The target is the bacterial protein GrpE: MNDGDKISKNGEFSDEGEEITVEEETVSPMEALKKIKGKLMACEKDKMEYLSGWQRAKADMVNARREMDDEKARLAKFSEKSLVVEFLELADSFDRLFKNKESLEKIDKNWRQGIENLRSQLVGILKTRGVEGIECSGKKFDPKEHESIGEVDVDEKEKDGIVMEEMRSGYKMHGVIIRPSLVRVGKFKE

The starting design is a 90-residue minibinder: DDDDDDDRDDRRRRIRREFRALLREIARENYELMRAIERMIRAAEEEIERDDDDDGPEKRRALRKLKDKLEEALERVKKILALIVEFLRQ

Co-folded model of the target and the binder:
């Protein structure tokens, strides 16, 4: 069975031919050309109108997003300036309460538990704001997190440059330092 | 155009509602803390007045110091609540 003849007859392709025939009209070639040019101009006008509308809608979306971001930033700044300051003052008040060990030792266990419960409530409020304390005791002095207000003489070289006392707690919010710890740093005397 | 103005007003109202809801949650948390502090202050006052035992003077003095510190914390919590009320008036 010889299939070579099929290839020769089937090897021609005419899929590049025109698939759409123009309907015949009784107009001159010049009138047909003018009609086609008119349709092309209308199509180009429509294209430009759609493009312009799309560009305007895109610009509106970008502007709306920017306006929302600006409003959120203003509200956050106002809240941070007013509320964060007052929360830090409250935390300082509780720190002073817990520093009075003599008074705490003279009251019974129920009072100490009540104070710890209040502390837990405050810690919870601070955490929902993203506020956390800076750990500084026994750490190497870091001017990004600590502010030195003095030095403490130390007898060990290993304690040189180590935070020895915390005078006021430092805090960070969402990982950003909002108030450094006030500390005294060890100074080794050779 | 009126449609653009309505959309911007709707977005502003939505952001403001979300921020106000956050402020109300903060206020609720602080109100609970305020009540807990007030309960402890009242309990301290009652124990200070009731004392008839041998270690009363020292215990009474320690409770007064504790009460004073709790009153300071209470005033700061009240200031936070007042600030939130001021924000919510706007």

The site is mostly helical. Binder helix 1 runs past the target's Arg129, Ile125, Leu118 and Trp111, while helix 2 follows the target's Lys106, Leu97, Phe94, Leu90 and Glu86. All structures and shifts in binding described here come from computation, not measurement. Every change is to the binder, and the starting design is the first lead.

## Trial 1: position 63

Problem: What does Leu63→Phe, in helix 2, do?

Solution: The design ranks worse than the current lead. Leucine rests against the target's Ile107 and Trp111. Phenylalanine is also hydrophobic, but the variant has no reliable placement, so contacts cannot explain the setback.

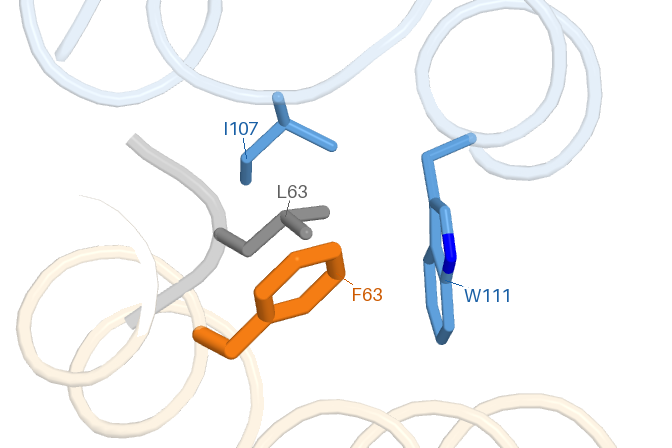
Leu63→Phe beside target Ile107 and Trp111, with the old side chain gray, the new one orange and target residues blue. The close-ups each come from a single predicted structure, whose polar contacts are dashed; only those that persist from model to model count as bonds in the text.

## Trial 2: positions 37, 62 and 77

Problem: How do Ile37→Leu, Ala62→Met and Val77→Phe fare together?

Solution: The set is expected to hurt. In the lead, Ile37 meets target Leu118, Ala62 meets target Ser103 and Lys106, and Val77 meets target Leu90. Two side chains grow and may crowd the interface, but the binding arrangement becomes uncertain and no single change can be blamed.

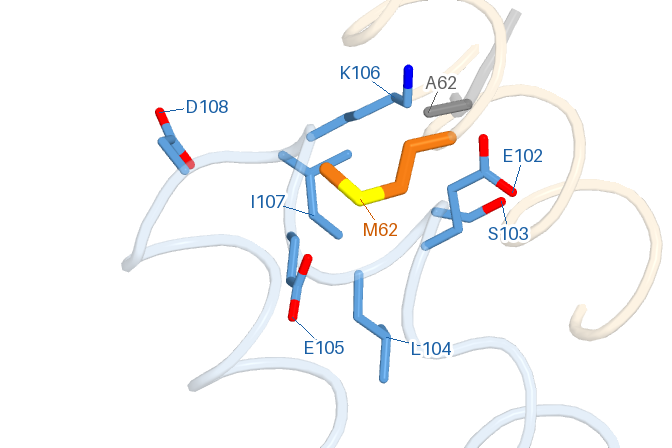
Ala62→Met overlaid on the lead's pose, near target residues Glu102 through Asp108.

## Trial 3: positions 23, 70 and 72

Problem: What follows from Leu23→Ile, Leu70→Tyr and Glu72→Arg?

Solution: The design ranks far worse. The original residues only graze the target: Leu23 at Leu83, Leu70 at Leu97 and Leu118, and Glu72 at Arg96. Arginine might repel that target arginine, and tyrosine might be too bulky, though no dependable pose emerges to test either idea.

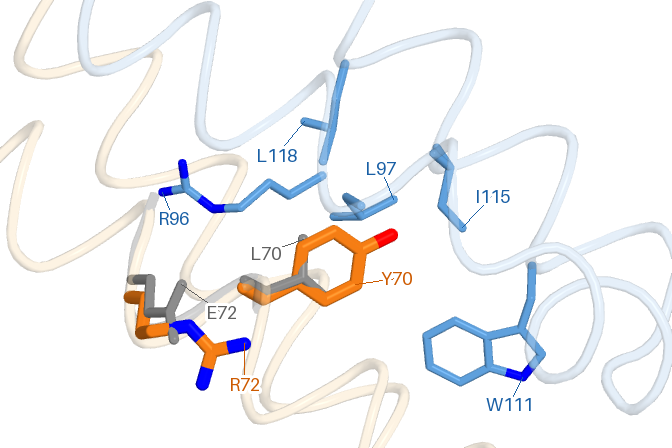
Leu70→Tyr and Glu72→Arg overlaid on the lead's pose, with target Arg96, Leu97 and Leu118.

## Trial 4: position 33

Problem: Is Leu33→Ile, in helix 1, an even exchange?

Solution: It ranks worse. Leucine lies against the target's Gln121 and Ile125, while the variant cannot be placed with confidence. Isoleucine is the same size but branches nearer the backbone, which suggests that shape matters here.

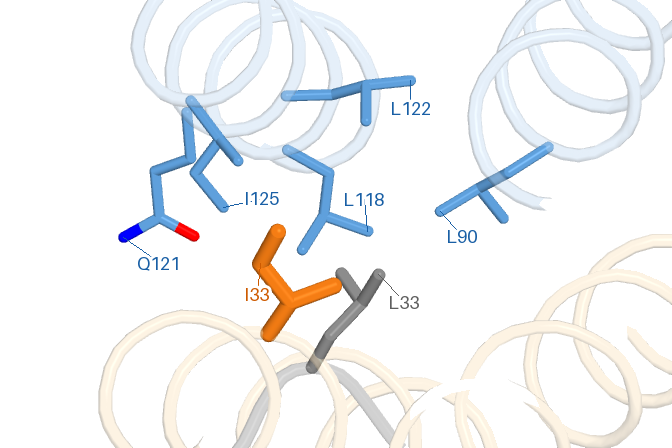
Leu33→Ile among target Leu118, Gln121, Leu122 and Ile125.

## Trial 5: position 44

Problem: What happens with Ala44→Lys, in helix 1?

Solution: This change is expected to hurt badly. Alanine's methyl group sits against the target's Trp111, and with lysine the model finds no convincing pose. A long, charged side chain probably cannot fit so close to the ring.

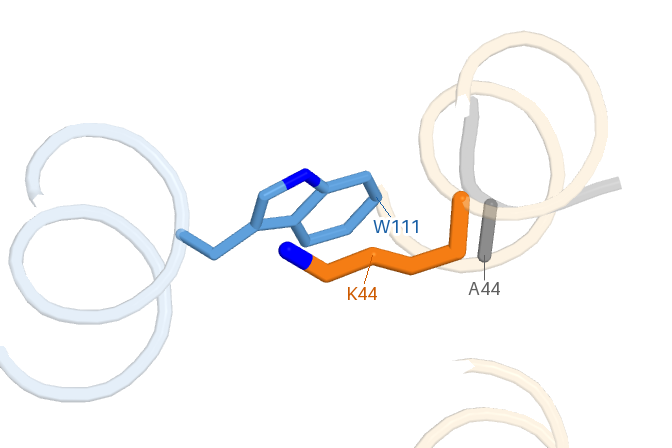
Ala44→Lys overlaid on the lead's pose, beside target Trp111.

## Trial 6: position 73

Problem: How does Ala73→Phe, in helix 2, compare?

Solution: The ranking is essentially unchanged. Alanine touches only target Phe94, whereas phenylalanine also reaches Leu90, Ser93 and Leu97. Binder Leu22 gains target Arg129, but binder Ala62, Leu63 and Lys69 lose target Ser103, Ile107 and Leu97, respectively. The ring may fill space at the cost of packing elsewhere along the helix.

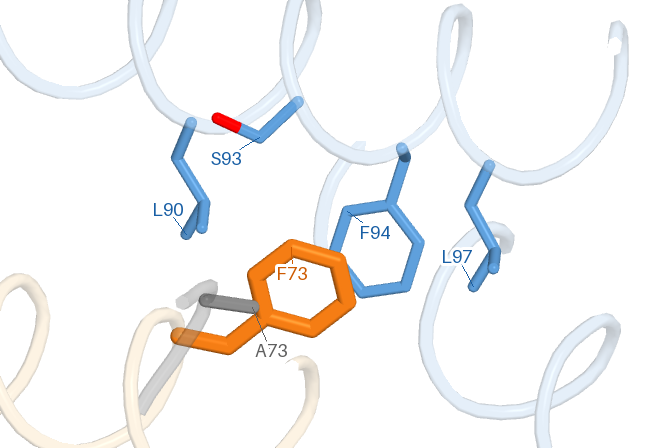
Ala73→Phe with target Leu90, Ser93, Phe94 and Leu97.

## Trial 7: positions 8, 22 and 87

Problem: What comes of Arg8→Gly, Leu22→Tyr and Phe87→Lys?

Solution: Together they rank worse. Binder Arg8 and Phe87 have no lasting hold on the target, and Leu22 only brushes target Arg129. Glycine can destabilize a helix, but those sparse contacts and the variant's uncertain placement leave the cause open.

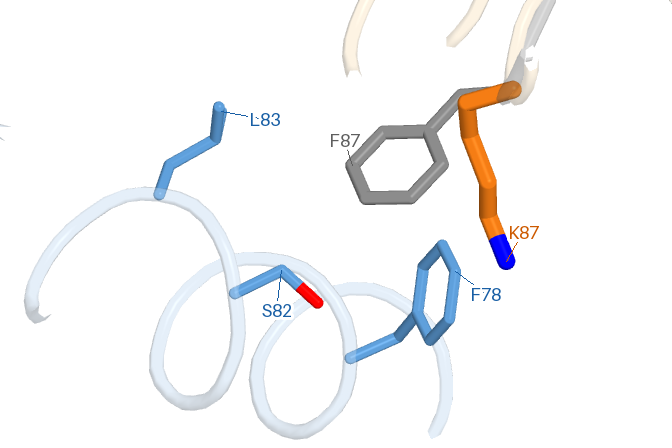
Binder Phe87→Lys overlaid on the lead's pose, near target Phe78, Ser82 and Leu83.

## Trial 8: positions 8, 63 and 76

Problem: How does the design respond to Arg8→Leu, Leu63→Phe and Arg76→Lys?

Solution: The modelled interface deteriorates, leaving no trustworthy pose. In the lead, Arg76 forms a salt bridge with target Glu89, hydrogen-bonds to Ser93 and lies along Leu90, despite the like charge of target Arg96 nearby. Lysine offers fewer hydrogen bonds, but Leu63→Phe already ranks worse alone, so lysine's share is unknown.

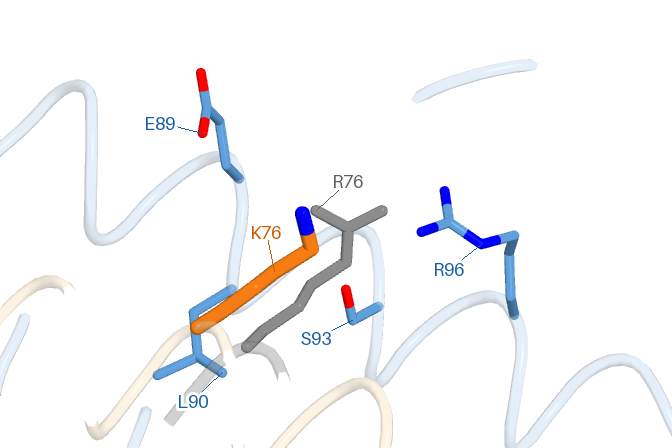
Arg76→Lys with target Glu89, Leu90, Ser93 and Arg96.

## Trial 9: position 30

Problem: What is the effect of Asn30→Leu, in helix 1?

Solution: The ranking holds steady. Both side chains lean on the target's Phe87. A hydrophobic residue would seem to suit that ring, but leucine finds no additional partner, and the lead keeps asparagine.

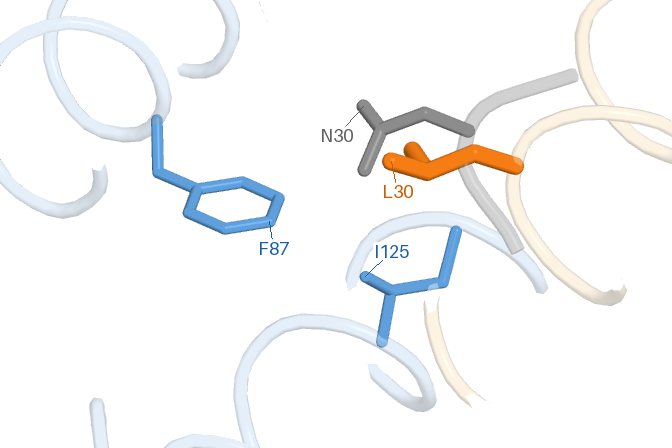
Asn30→Leu near target Phe87 and Ile125.

## Trial 10: positions 12, 36 and 44

Problem: Where do Arg12→Met, Ala36→Phe and Ala44→Lys leave the design?

Solution: It ranks far worse, with its position on the target unresolved. In the lead, Arg12 has no regular partner and Ala36 just skims target Leu118 and Gln121. Lysine at 44, beside target Trp111, is enough alone for a large drop, so little is learned about the other changes.

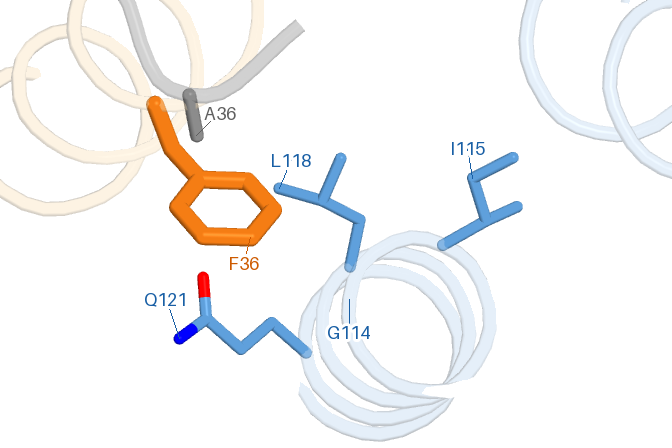
Ala36→Phe near target Gly114, Ile115, Leu118 and Gln121.

## Trial 11: position 29

Problem: Does Glu29→Trp, in helix 1, alter the ranking?

Solution: Not appreciably. Glutamate touches target Ile125, and tryptophan spreads over Gly124 and Thr128 as well. The position may be too exposed to reward a larger ring, and the change is not kept.

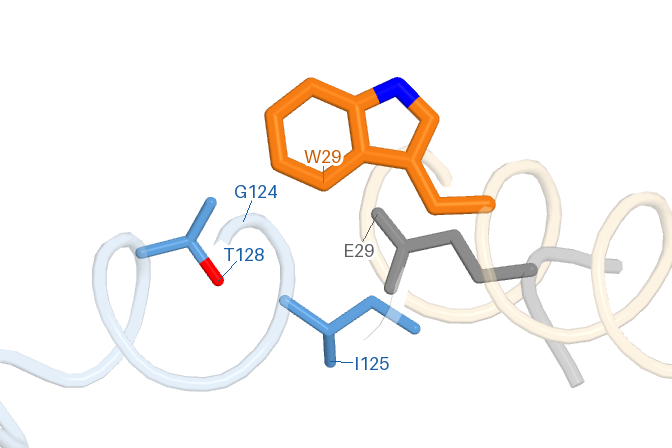
Glu29→Trp with target Gly124, Ile125 and Thr128.

## Trial 12: position 58

Problem: What does Glu58→Leu, in helix 2, bring?

Solution: The design stays level with the current lead. Glutamate's salt bridge to target Lys106 gives way to a glancing contact. Binder Ile26 picks up target Leu83, while binder Ala62 and Leu63 lose target Ser103 and Ile107. The bridge appears dispensable, perhaps because water competes for exposed charges.

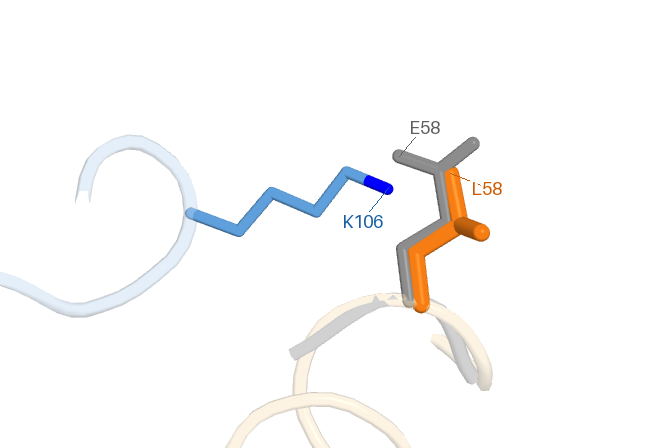
Glu58→Leu beside target Lys106.

## Trial 13: position 73

Problem: How does Ala73→Ile, in helix 2, compare?

Solution: The modelled interface improves greatly, and this becomes the current lead. Isoleucine keeps alanine's contact with target Phe94 and adds Leu90 and Ser93. Binder Lys59 gains a salt bridge to target Asp108 and binder Ile80 reaches target Leu90, although binder Ala62 loses target Ser103.

Phenylalanine covers the same patch without benefit. The likely lesson is that this largely hydrophobic spot has room for more than alanine but suits a compact side chain better than a ring.

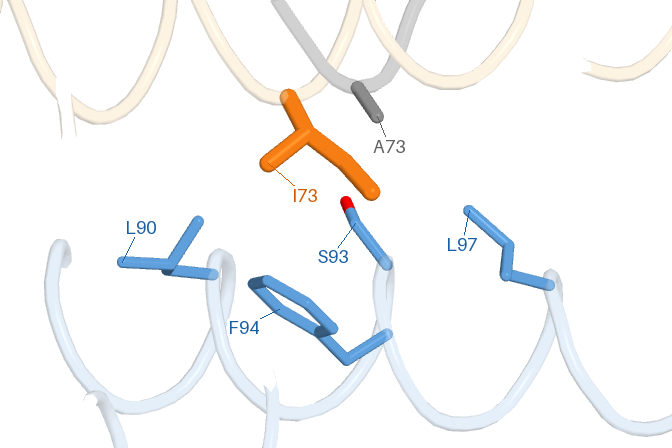
Ala73→Ile with target Leu90, Ser93, Phe94 and Leu97.

## Trial 14: position 66

Problem: Is Leu66→Ile, in helix 2, an even exchange?

Solution: It is expected to help, and joins Ile73 in the current lead. Leucine contacts target Leu97 and Trp111; isoleucine keeps Leu97 but trades Trp111 for Ser103 and Ile107. Binder Ala62 also settles against target Ser103 and Lys106. With size and hydrophobicity unchanged, the different branching probably seats this stretch of helix better.

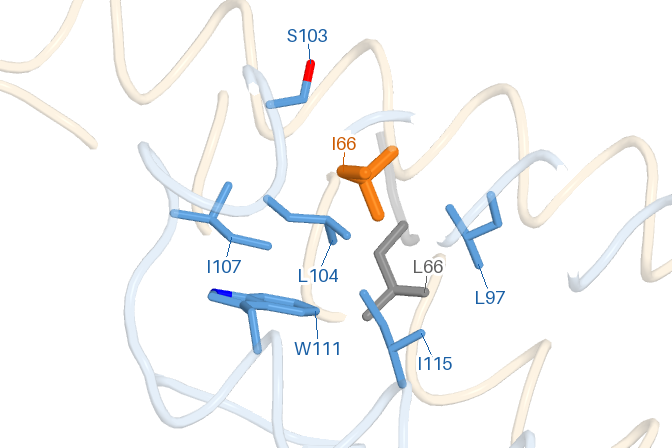
Leu66→Ile among target Leu97, Ser103, Ile107 and Trp111.

## Trial 15: positions 19, 43 and 63

Problem: What do Phe19→Leu, Ala43→Val and Leu63→Ala do together?

Solution: They make no clear difference to the ranking and are not kept. Position 19 lets go of target Leu75, Phe78 and Ser79, while 43 and 63 still touch target Trp111. Around that tryptophan, binder Ile66 gains contact and Met40 swaps packing for a backbone hydrogen bond. Binder Glu29 exchanges a hydrogen bond to target Thr128 for a salt bridge to Arg129. Gains and losses may cancel.

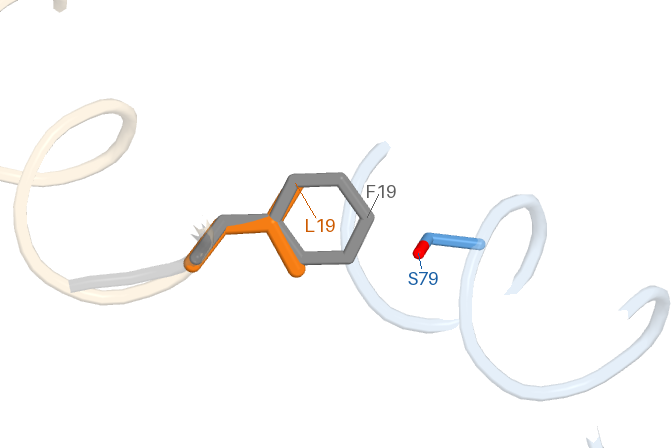
Phe19→Leu near target Ser79, with the earlier binder overlaid on the new pose.

## Trial 16: positions 18, 19 and 22

Problem: How do Glu18→Ala, Phe19→Arg and Leu22→Tyr, all in helix 1, fare?

Solution: The design ranks better, and the current lead takes all three. Arg19 replaces phenylalanine's packing against target Leu75, Phe78 and Ser79 with a salt bridge to Glu80. Tyr22 lies against target Arg129, which leucine only grazed. Position 18 has no consistent partner in either form.

The binder also shifts, and its Glu29, Leu33 and Phe87 lose target Thr128, Ile125 and Phe78, respectively. Charge pairing and a ring against arginine are plausible gains, but neither is isolated, and Tyr22 also appears in the lower-ranked set of trial 7.

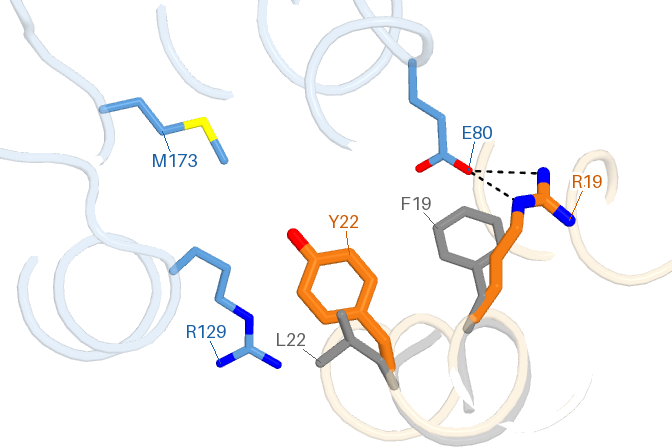
Phe19→Arg and Leu22→Tyr with target Glu80 and Arg129, the earlier binder overlaid on the new pose.

## Trial 17: position 43

Problem: What happens with Ala43→Ser, in helix 1?

Solution: The ranking barely moves, and alanine stays. Serine still touches target Trp111, though binder Glu47 no longer packs against that ring. The position seems to tolerate a small polar group.

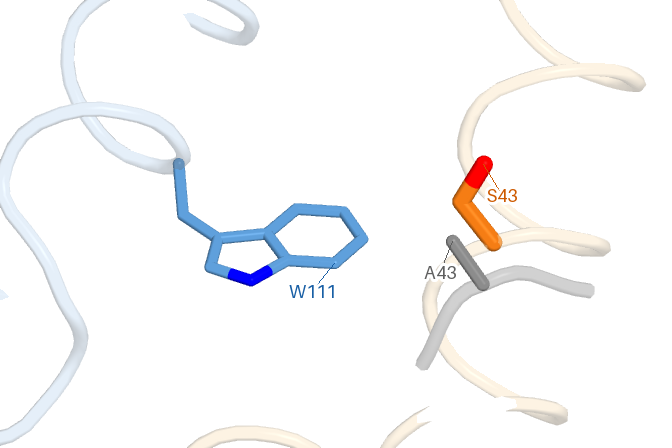
Ala43→Ser beside target Trp111.

## Trial 18: positions 15, 58 and 63

Problem: What follows from Ile15→Leu, Glu58→Asp and Leu63→Phe?

Solution: The variant ranks about level, and the current lead stands. Leu15 makes a new contact with target Glu71, the shorter Asp58 loses the salt bridge to target Lys106, and Phe63 retains target Ile107 and Trp111. Binder Tyr22 gains target Leu75, but binder Glu47 loses its hydrogen bond to target Trp111 and Lys59 its bridge to target Asp108. Given trial 1, phenylalanine's effect at 63 seems to depend on the rest of the design.

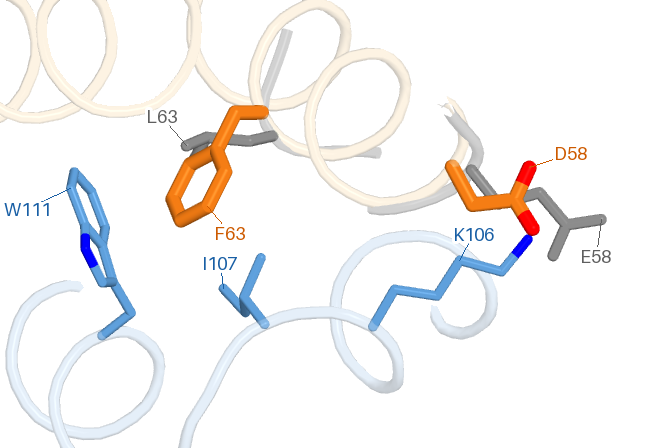
Leu63→Phe and Glu58→Asp with target Lys106, Ile107 and Trp111.

## The resulting design

The best design comes from trial 16 and carries Glu18→Ala, Phe19→Arg, Leu22→Tyr, Leu66→Ile and Ala73→Ile. It ranks far better than the start, with a confidently predicted interface.

Its sequence is: DDDDDDDRDDRRRRIRRARRAYLREIARENYELMRAIERMIRAAEEEIERDDDDDGPEKRRALRKIKDKLEEILERVKKILALIVEFLRQ

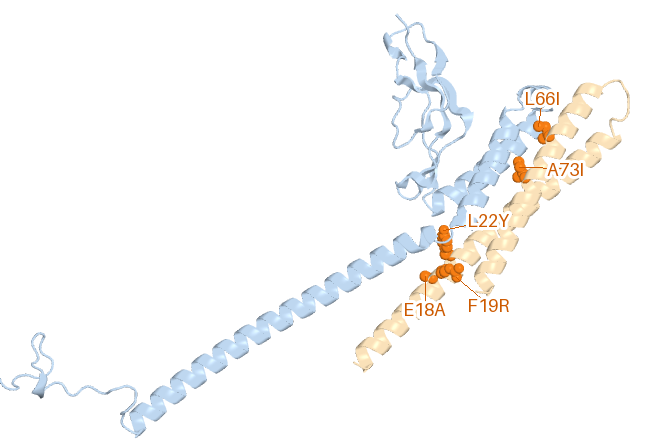
The whole final complex, with the target pale blue, the binder pale orange and side chains that differ from the start as orange spheres.

## What GrpE wants from a binder

The predictions favor compact, branched hydrophobic residues on helix 2: isoleucine at 73, against target Leu90, Ser93, Phe94 and Leu97, and isoleucine at 66, near target Leu97 and Ser103. Val77 and Ile80 extend this packing over target Leu90. On helix 1, Leu33, Ile37 and Met40 cover target Leu118, and alanine suits position 44 beside target Trp111.

Around this core, the favored design pairs binder Arg19, Lys59, Arg76 and Lys79 with target Glu80, Asp108, Glu89 and Glu86, respectively, and sets Tyr22 against target Arg129. The individual worth of these contacts is untested.

The predictions argue against lysine at 44 and isoleucine at 33, and for caution with phenylalanine at 63. Binder positions 29, 30, 43 and 58 tolerate the replacements tried without gaining from them. Rings at 29 and 73 touch more of the target yet rank no better, so the predictions favor a matching shape over added bulk.